The starting design is a 67-residue minibinder whose three helices lie against the C-terminal region of its target, a GP-PDE domain-containing protein from Hyphomonadaceae.

Target sequence, possibly one domain of the protein: MAQAFTLTDFVYAHRGLWSGHTTPENTMAAFEAAAQYGLGMEFDIRPDLDGNLVVFHDDTLDRLAGRPDRVEDLTSDDLQDIMVAGSHRLPTFERLLAKWPHKLPLLTEMKLDGRTDPADLGRRTGDLLQNYAGRAAAMSFSEDAVRALPSDVTRGQLIGPSHKIGRSEFETILQRALSDEIDYIAINIADVDGIRRHVPENLPVVCWTVRTLDEVRRSVHENVAIIFEHLAPGLVSAYALP

Starting binder: MTPAEKLAVQIRQKYRRLKAISDSGDNSDDAKAEKKRLKAEIFDIIPALQKHGYTQDQIAAAMYAPN

Folding the sequences together gives this model.
């Protein structure tokens, strides 16, 4: 049974605590670095061709592994030999869950590439998280993936920045999430100022991607949890946590 | 001490006070207000240290340094 946690009791390393080629994003090395600083973590999962869940952000392996292939087009056997920055394997979601310290929270972003049924991704993610003893949540921009998560899994709705999707669309997604009894929302840093006036007082909010100390200050001012990168974790923790 | 060294001492002292309040478990309105003031003061010191050439890692090290 998953452990409860308060979203704002932690700060979250975006794709782990990564730094260039030495500690690439979304790798076990980046996750270990985040854990060593006592951080929560945000990371990305995708289904492979077999429907197994791997930790990877992009649709294709091009940027991080130099291959043009779409992750969703490759079998688990194909993916096991792929190296990020020449030396880091793609983690499976199961391996991450097996290794991650249970006291630190995981924020799982479910990502889609148009091939996989969103509800199927939500169900597969939920099956693993229901059996996970640690602190974890799952979230997506896909409302259908989020709805497919079991109600005993902590569920987040990612909402795109209002300046890109429009204020009306932002509000519509927010209201649907509230009607669906969402556990938290995840918003872009561009929407953080004044957000508490537009959401229920007790609804947890997290924002992405915080990259400056001013953005940390603004998020703390709004009682919004922080998914960050390119900041010293000690400084983020000192600001965001007592 | 240089101006930067004075700021480094100040940020360390404010952080230690903040941590002492947190470690005490005091959740009174007065304690919450004091922590809010200390966080705001720390926020103001950080850009001043950056102007003096401190990296974020160096500021964190100064903040966590022993007395």
């Amino acid at each position: 049974m998953a452990q409860a946690f308060t979203l704002t009791d932690f700060v979250y390393a975006h794709r782990g605590l990564w730094s260039g080629h030495t500690t690439p994003e979304n790798t076990m090395a980046a996750f270990e670095a985040a854990a060593q600083y006592g951080l929560g973590m945000e990371f990305d999962i995708r289904p492979d061709l077999d429907g197994n869940l791997v930790v990877f952000h992009d649709d294709t392996l091009d940027r991080l592994a130099g291959r043009p292939d779409r992750v969703e087009d490759l079998t688990s056997d194909d993916l096991q030999d792929i190296m990020v920055a020449g030396s880091h394997r793609l983690p499976t979601f199961e391996r991450l869950l097996a290794k991650w310290p249970h006291k630190l929270p995981l924020l799982t972003e479910m990502k889609l590439d148009g091939r996989t049924d969103p509800a199927d991704l939500g169900r597969r993610t939920g099956d693993l998280l229901q059996n996970y003893a640690g602190r974890a949540a799952a979230m997506s921009f896909s409302e259908d993936a989020v709805r497919a998560l079991p109600s005993d899994v902590t569920r987040g709705q990612l909402i795109g920045p209002s300046h890109k999707i429009g204020r009306s669309e932002f509000e519509t997604i927010l209201q649907r999430a509230l009607s669906d009894e969402i556990d938290y929302i995840a918003i872009n840093i561009a929407d953080v100022d004044g957000i508490r006036r537009h959401v229920p007082e007790n609804l947890p909010v997290v924002c992405w991607t915080v990259r400056t100390l001013d953005e940390v200050r603004r998020s703390v001012h709004e009682n919004v949890a922080i998914i960050f990168e390119h900041l010293a974790p000690g400084l983020v923790s000192a600001y965001a946590l007592p | 001490m240089t101006p930067a060294e004075k700021l480094a001492v100040q940020i360390r002292q404010k952080y230690r006070r903040l941590k002492a309040i947190s470690d005490s478990g005091d959740n009174s309105d007065d304690a919450k207000a004091e922590k809010k003031r200390l966080k705001a003061e720390i926020f103001d010191i950080i850009p001043a240290l950056q102007k003096h050439g401190y990296t974020q890692d160096q500021i964190a090290a100064a903040m966590y340094a022993p007395n």

On the binder's second helix, Phe43 and Ile46 cover a patch formed by the target's Leu213, Arg217 and Tyr239. The third helix rests around target Leu235 and hydrogen-bonds to the nearby backbone, while the first reaches target Ala238. Every structure and binding outcome here is computed rather than measured.

The first candidate makes the edit Q50Y in the second helix, where glutamine grazes target Leu213. Predicted affinity stands below that of the running best, the starting design. No reliable pose emerges, and so faint an original contact does little to explain the loss.

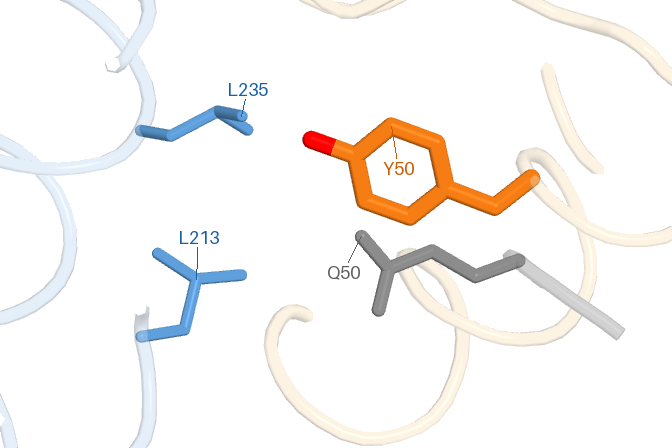
Q50Y near Leu213 and Leu235, with the old side chain gray, the new one orange and target residues blue. Here and below, any dashes link polar atoms that lie close in one sampled model; only those that persist from model to model count as bonds in the text.

The next candidate combines L18M, S22D, D44M and I59L. Binder Leu18 and Ser22 brush target Ala238 and Pro242 respectively, Asp44 has no stable partner, and Ile59 rests on target Leu235. With these edits, predicted binding is compromised. The placement becomes uncertain, and no single edit can be blamed.

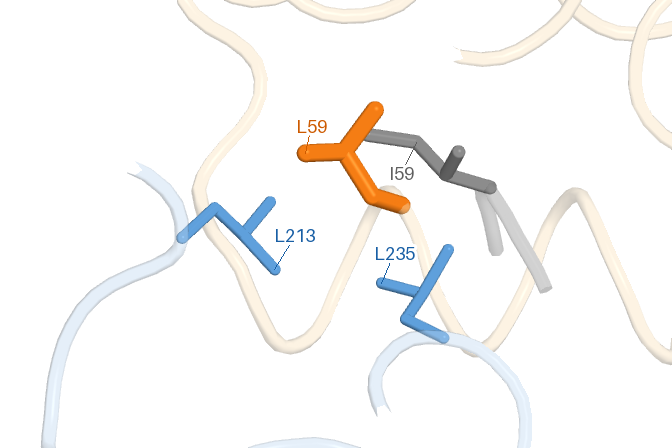
I59L beside target Leu213 and Leu235.

I46R replaces the isoleucine lying against target Leu213 and Tyr239. For this variant, computed affinity falls relative to the running best. No dependable pose remains, plausibly because a long, charged side chain suits this largely nonpolar patch poorly.

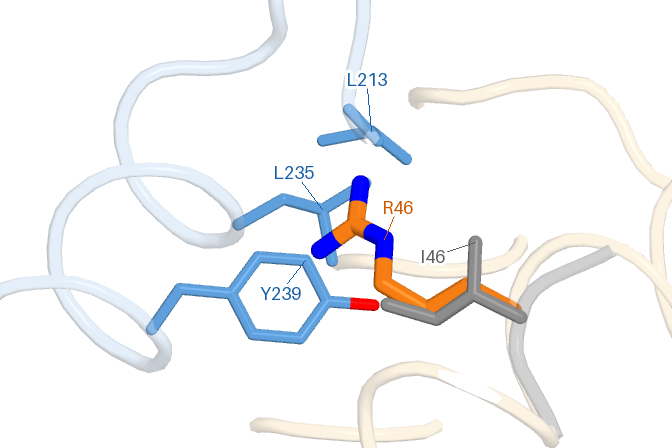
I46R laid onto the earlier pose, with target Leu213, Leu235 and Tyr239.

Y15S shortens the first-helix residue that leans on target Ala238. Modelled affinity stands below that of the running best. The binder has no clear placement, and serine is probably too short to cover the surface that the ring reaches.

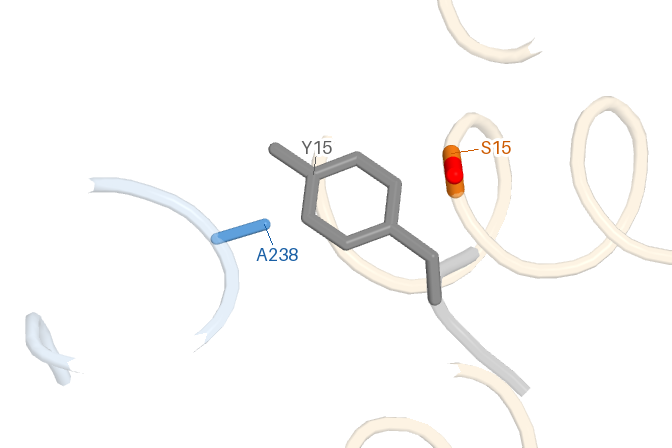
Y15S opposite target Ala238.

I59W puts an indole in the third helix, where isoleucine meets target Leu235. If this edit were made, binding would be expected to suffer. The pose is unresolved; the large ring may crowd a space that accommodates isoleucine.

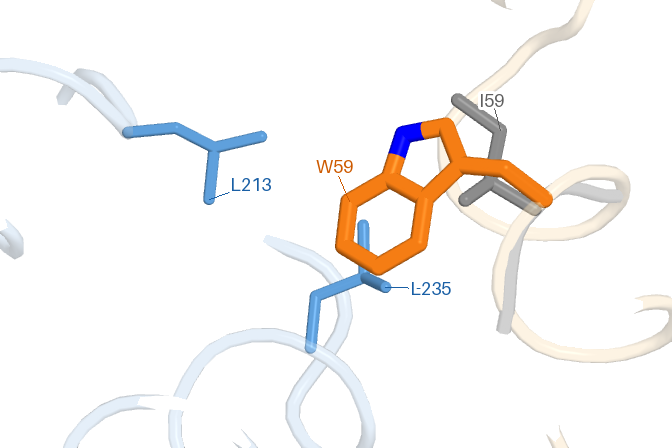
I59W laid onto the earlier pose, with target Leu213 and Leu235.

F43Y adds a hydroxyl to the ring lying against target Arg217 and Tyr239. Predicted affinity stays about level, and the edit is not kept. Tyrosine has the same partners, suggesting that the ring does the work and the hydroxyl adds little.

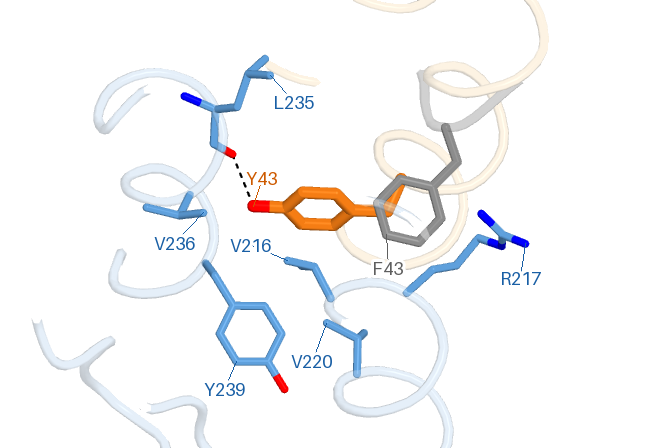
F43Y among target Val216, Arg217, Val220 and Tyr239.

F43D exchanges that same ring for a short acid. Computed affinity stands below that of the running best, with no trustworthy pose. Although aspartate could in principle pair with target Arg217, the site appears to value broad nonpolar contact more than complementary charge.

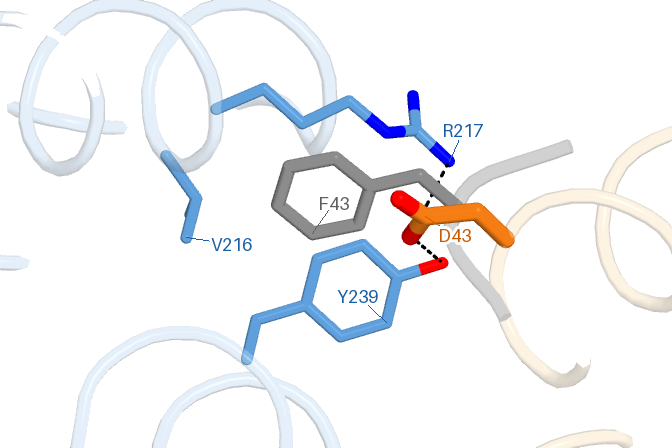
F43D near target Val216, Arg217 and Tyr239.

Q56D alters a third-helix glutamine that contacts target Leu231 and Leu235 and hydrogen-bonds to the backbone of Ala232. Binding is predicted to be compromised, and the binder finds no settled position. Aspartate is shorter and lacks the amide donor, so it may sustain neither the bond nor the packing.

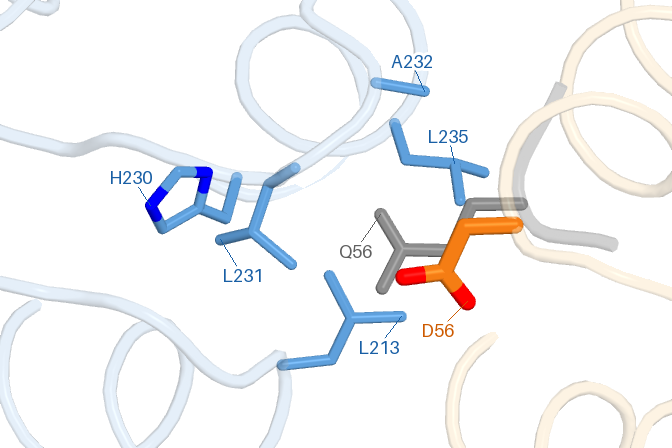
Q56D beside target Leu231, Ala232 and Leu235.

M63Q changes the third-helix methionine spanning target Leu235 and Ala238. Modelled affinity falls, and the pose is uncertain. Glutamine has a similar length, which points to polarity against these aliphatic side chains as the likely cost.

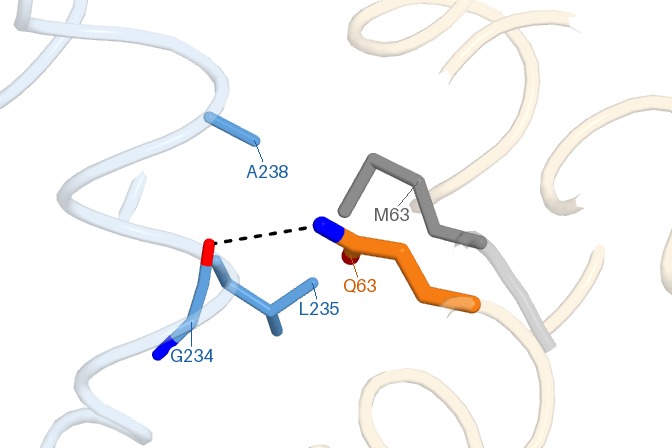
M63Q near target Gly234, Leu235 and Ala238.

Another candidate carries K35M, K39D, F43I and I59H. Binder Lys35 contacts target Pro242, Lys39 skims the target from Ala238 to Pro242, and Phe43 and Ile59 meet target Arg217, Tyr239 and Leu235 between them. Predicted affinity stands below that of the running best. Without a reliable pose or separate edits, charge reversal and altered packing cannot be disentangled.

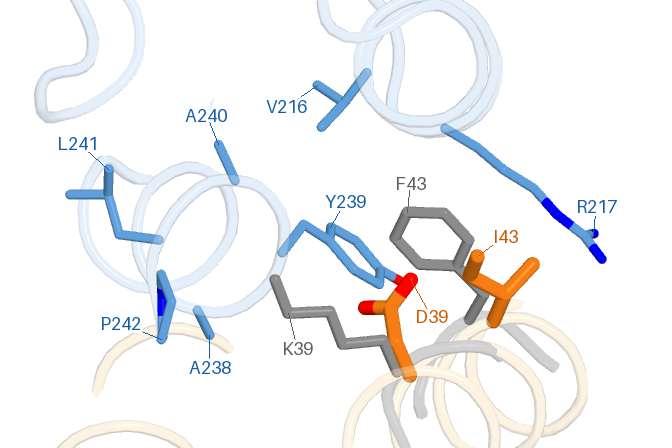
K39D and F43I laid onto the earlier pose, with target Arg217 and Ala238 through Pro242.

Q56I substitutes a branched hydrocarbon for the glutamine bonded to target Ala232. This edit would be expected to weaken binding, and it leaves no clear pose. Together with Q56D, it suggests that the position needs both reach and a hydrogen-bonding tip.

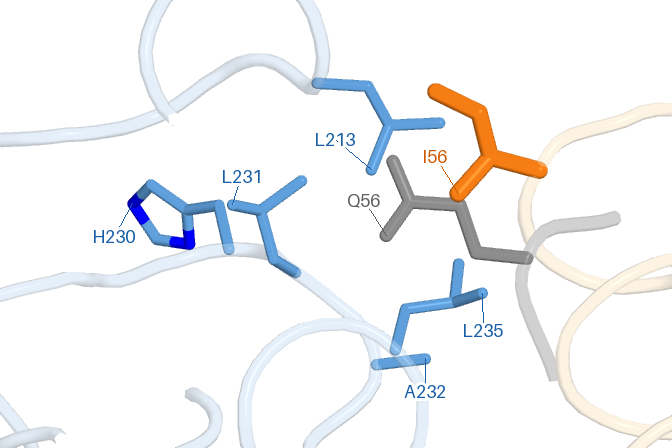
Q56I beside target Leu231, Ala232 and Leu235.

S22M, Q56I, D57L and Y64H come together. Binder Ser22 and Asp57 lightly touch target Pro242 and Ala232, while Gln56 and Tyr64 bond to the target backbone at Ala232 and Gly234. Computed affinity falls, and the placement is unresolved. Q56I, unfavorable alone, could suffice to explain this.

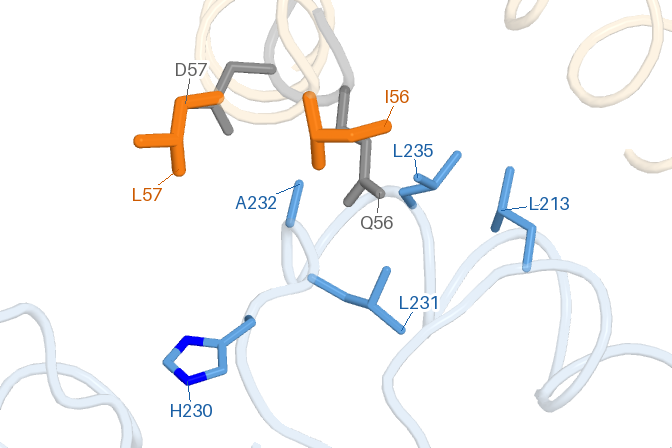
Q56I and D57L near target Leu231, Ala232 and Leu235.

I46V trims one carbon from the side chain touching target Leu213 and Tyr239. Predicted affinity stands far above that of the running best, and this candidate takes its place. Val46 retains target Leu213 but releases Tyr239. A smaller nonpolar residue may let the helix seat more comfortably, though the contacts alone do not explain so large a gain.

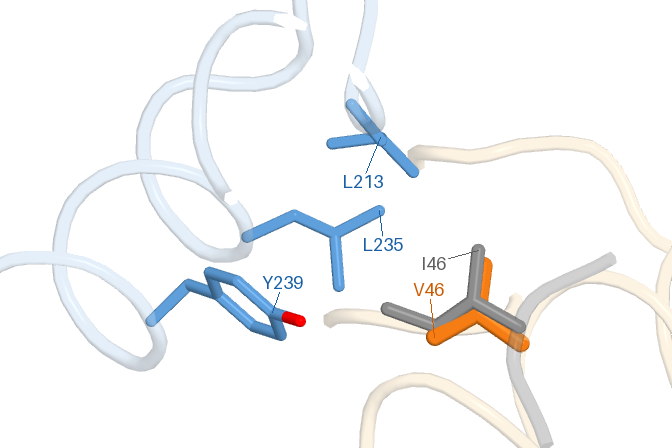
I46V with target Leu213, Leu235 and Tyr239.

On that background, F43W enlarges the ring that now meets target Leu213, Arg217 and Tyr239. Binding is predicted to improve greatly, and the edit is carried forward. The pose shifts, with Trp43 contacting target Val216, Arg217, Val220, Leu235, Val236, Ala238 and Tyr239. Binder Asp44 gains a hydrogen bond to target His221, and Pro47 settles against target Leu213 and Arg217, while Tyr15 and Tyr64 lose their packing on target Ala238 and Gly234. The indole probably fills the space between the two target helices more completely than a single ring does.

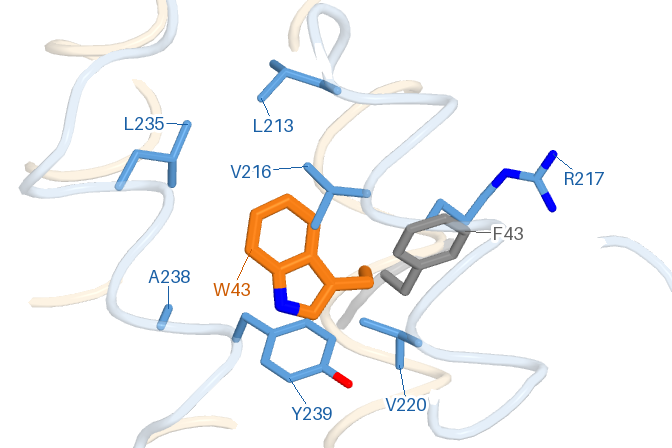
F43W with the old binder laid onto the new pose, among target Val216, Arg217, Val220, Leu235 and Tyr239.

A60L enlarges a third-helix alanine sitting against target Leu235. Modelled affinity falls relative to the running best. Leu60 keeps that partner and adds target Gly234, and Trp43 picks up target Leu213. Added contact need not mean better fit, and the bulk may strain a close approach.

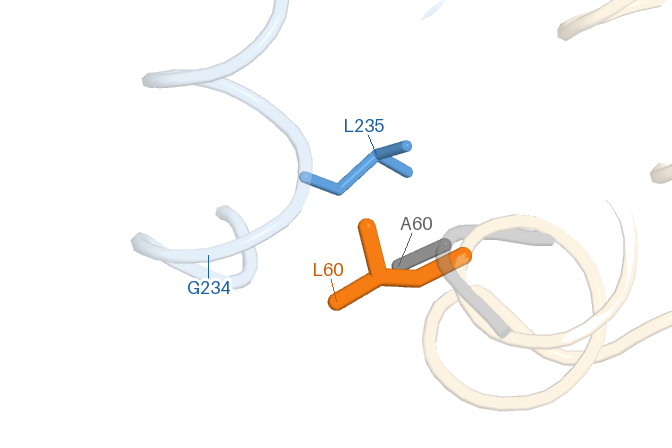
A60L against target Gly234 and Leu235.

The next candidate joins K39L, W43F, I59W and A60L. Binder Lys39 now touches target Val220 and bonds to the Tyr239 backbone, Trp43 bridges the target helices, and Ile59 and Ala60 meet target Leu235. Computed affinity stands far below that of the running best, with no dependable pose. Undoing the tryptophan gain while adding two individually unfavorable edits is a likely cause, although their shares are unknown.

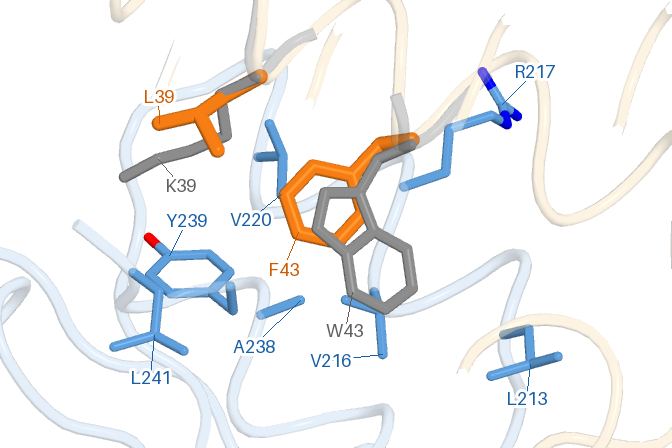
W43F and K39L laid onto the earlier pose, with target Arg217, Val220 and Tyr239.

P3E, R16Q, K36F and P47V follow as a group. Of the original residues, only Pro47 has steady partners, the target's Leu213, Asp214 and Arg217. Predicted binding improves, and all four edits enter the running best. Val47 keeps those partners, Phe36 reaches target His221 and Asn223, and Glu3 and Gln16 make no lasting contact. Binder Ala40 also meets target His221, and Asp44 forms a salt bridge with target Arg217. The new aromatic contact or the removal of a helical proline may help, but neither is isolated.

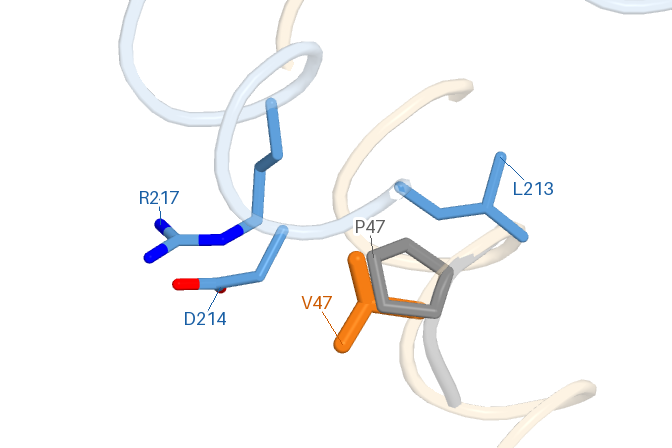
P47V beside target Leu213, Asp214 and Arg217.

K39F replaces the second-helix lysine that now hydrogen-bonds to the target backbone at Tyr239 and Leu241. Predicted affinity falls sharply, and no reliable pose survives. A phenyl ring cannot donate such bonds, so the edit probably removes a tether to the target's tail.

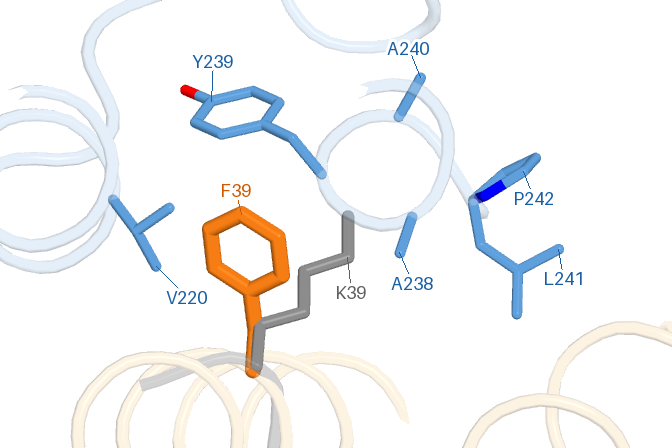
K39F laid onto the earlier pose, with target Val220, Tyr239 and Leu241.

The best design overall carries P3E, R16Q, K36F, F43W, I46V and P47V. Its interface is confidently modelled, and its predicted binding is far better than that of the starting design.

Final binder: MTEAEKLAVQIRQKYQRLKAISDSGDNSDDAKAEKFRLKAEIWDIVVALQKHGYTQDQIAAAMYAPN

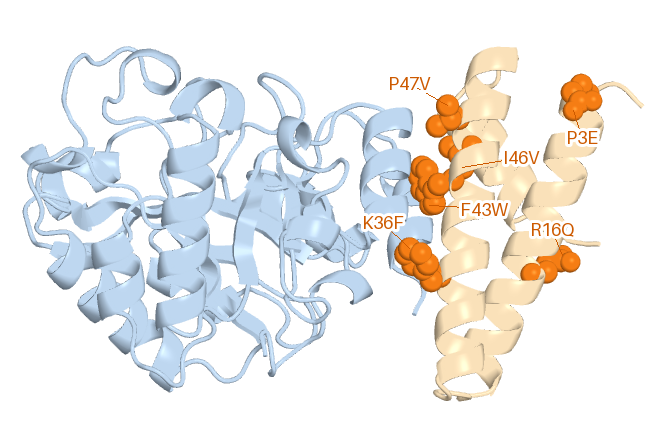
The final complex, with the target pale blue, the binder pale orange and side chains that differ from the start as orange spheres.

Against this target, the predictions favor a large aromatic at binder position 43, with tryptophan the best of those tried, set among target Leu213, Val216, Arg217, Val220, Leu235 and Val236. Beside it they favor a compact valine at 46 against target Leu213, while binder Ile59, Ala60 and Met63 cover target Leu235 and Ala238, and Tyr15 meets target Leu241.

Polar contacts surround this core. Binder Lys39 and Gln56 bond to the target backbone and appear worth preserving. Binder Asp44, paired with target Arg217 and His221, also belongs to the favored interface, as do Phe36, Val47 and Tyr64, though none is tested alone. The predictions disfavor aspartate at 43, arginine at 46, extra bulk at 50, 59 or 60, a polar residue at 63, a short one at 15, and loss of the hydrogen-bond donors at 39 and 56.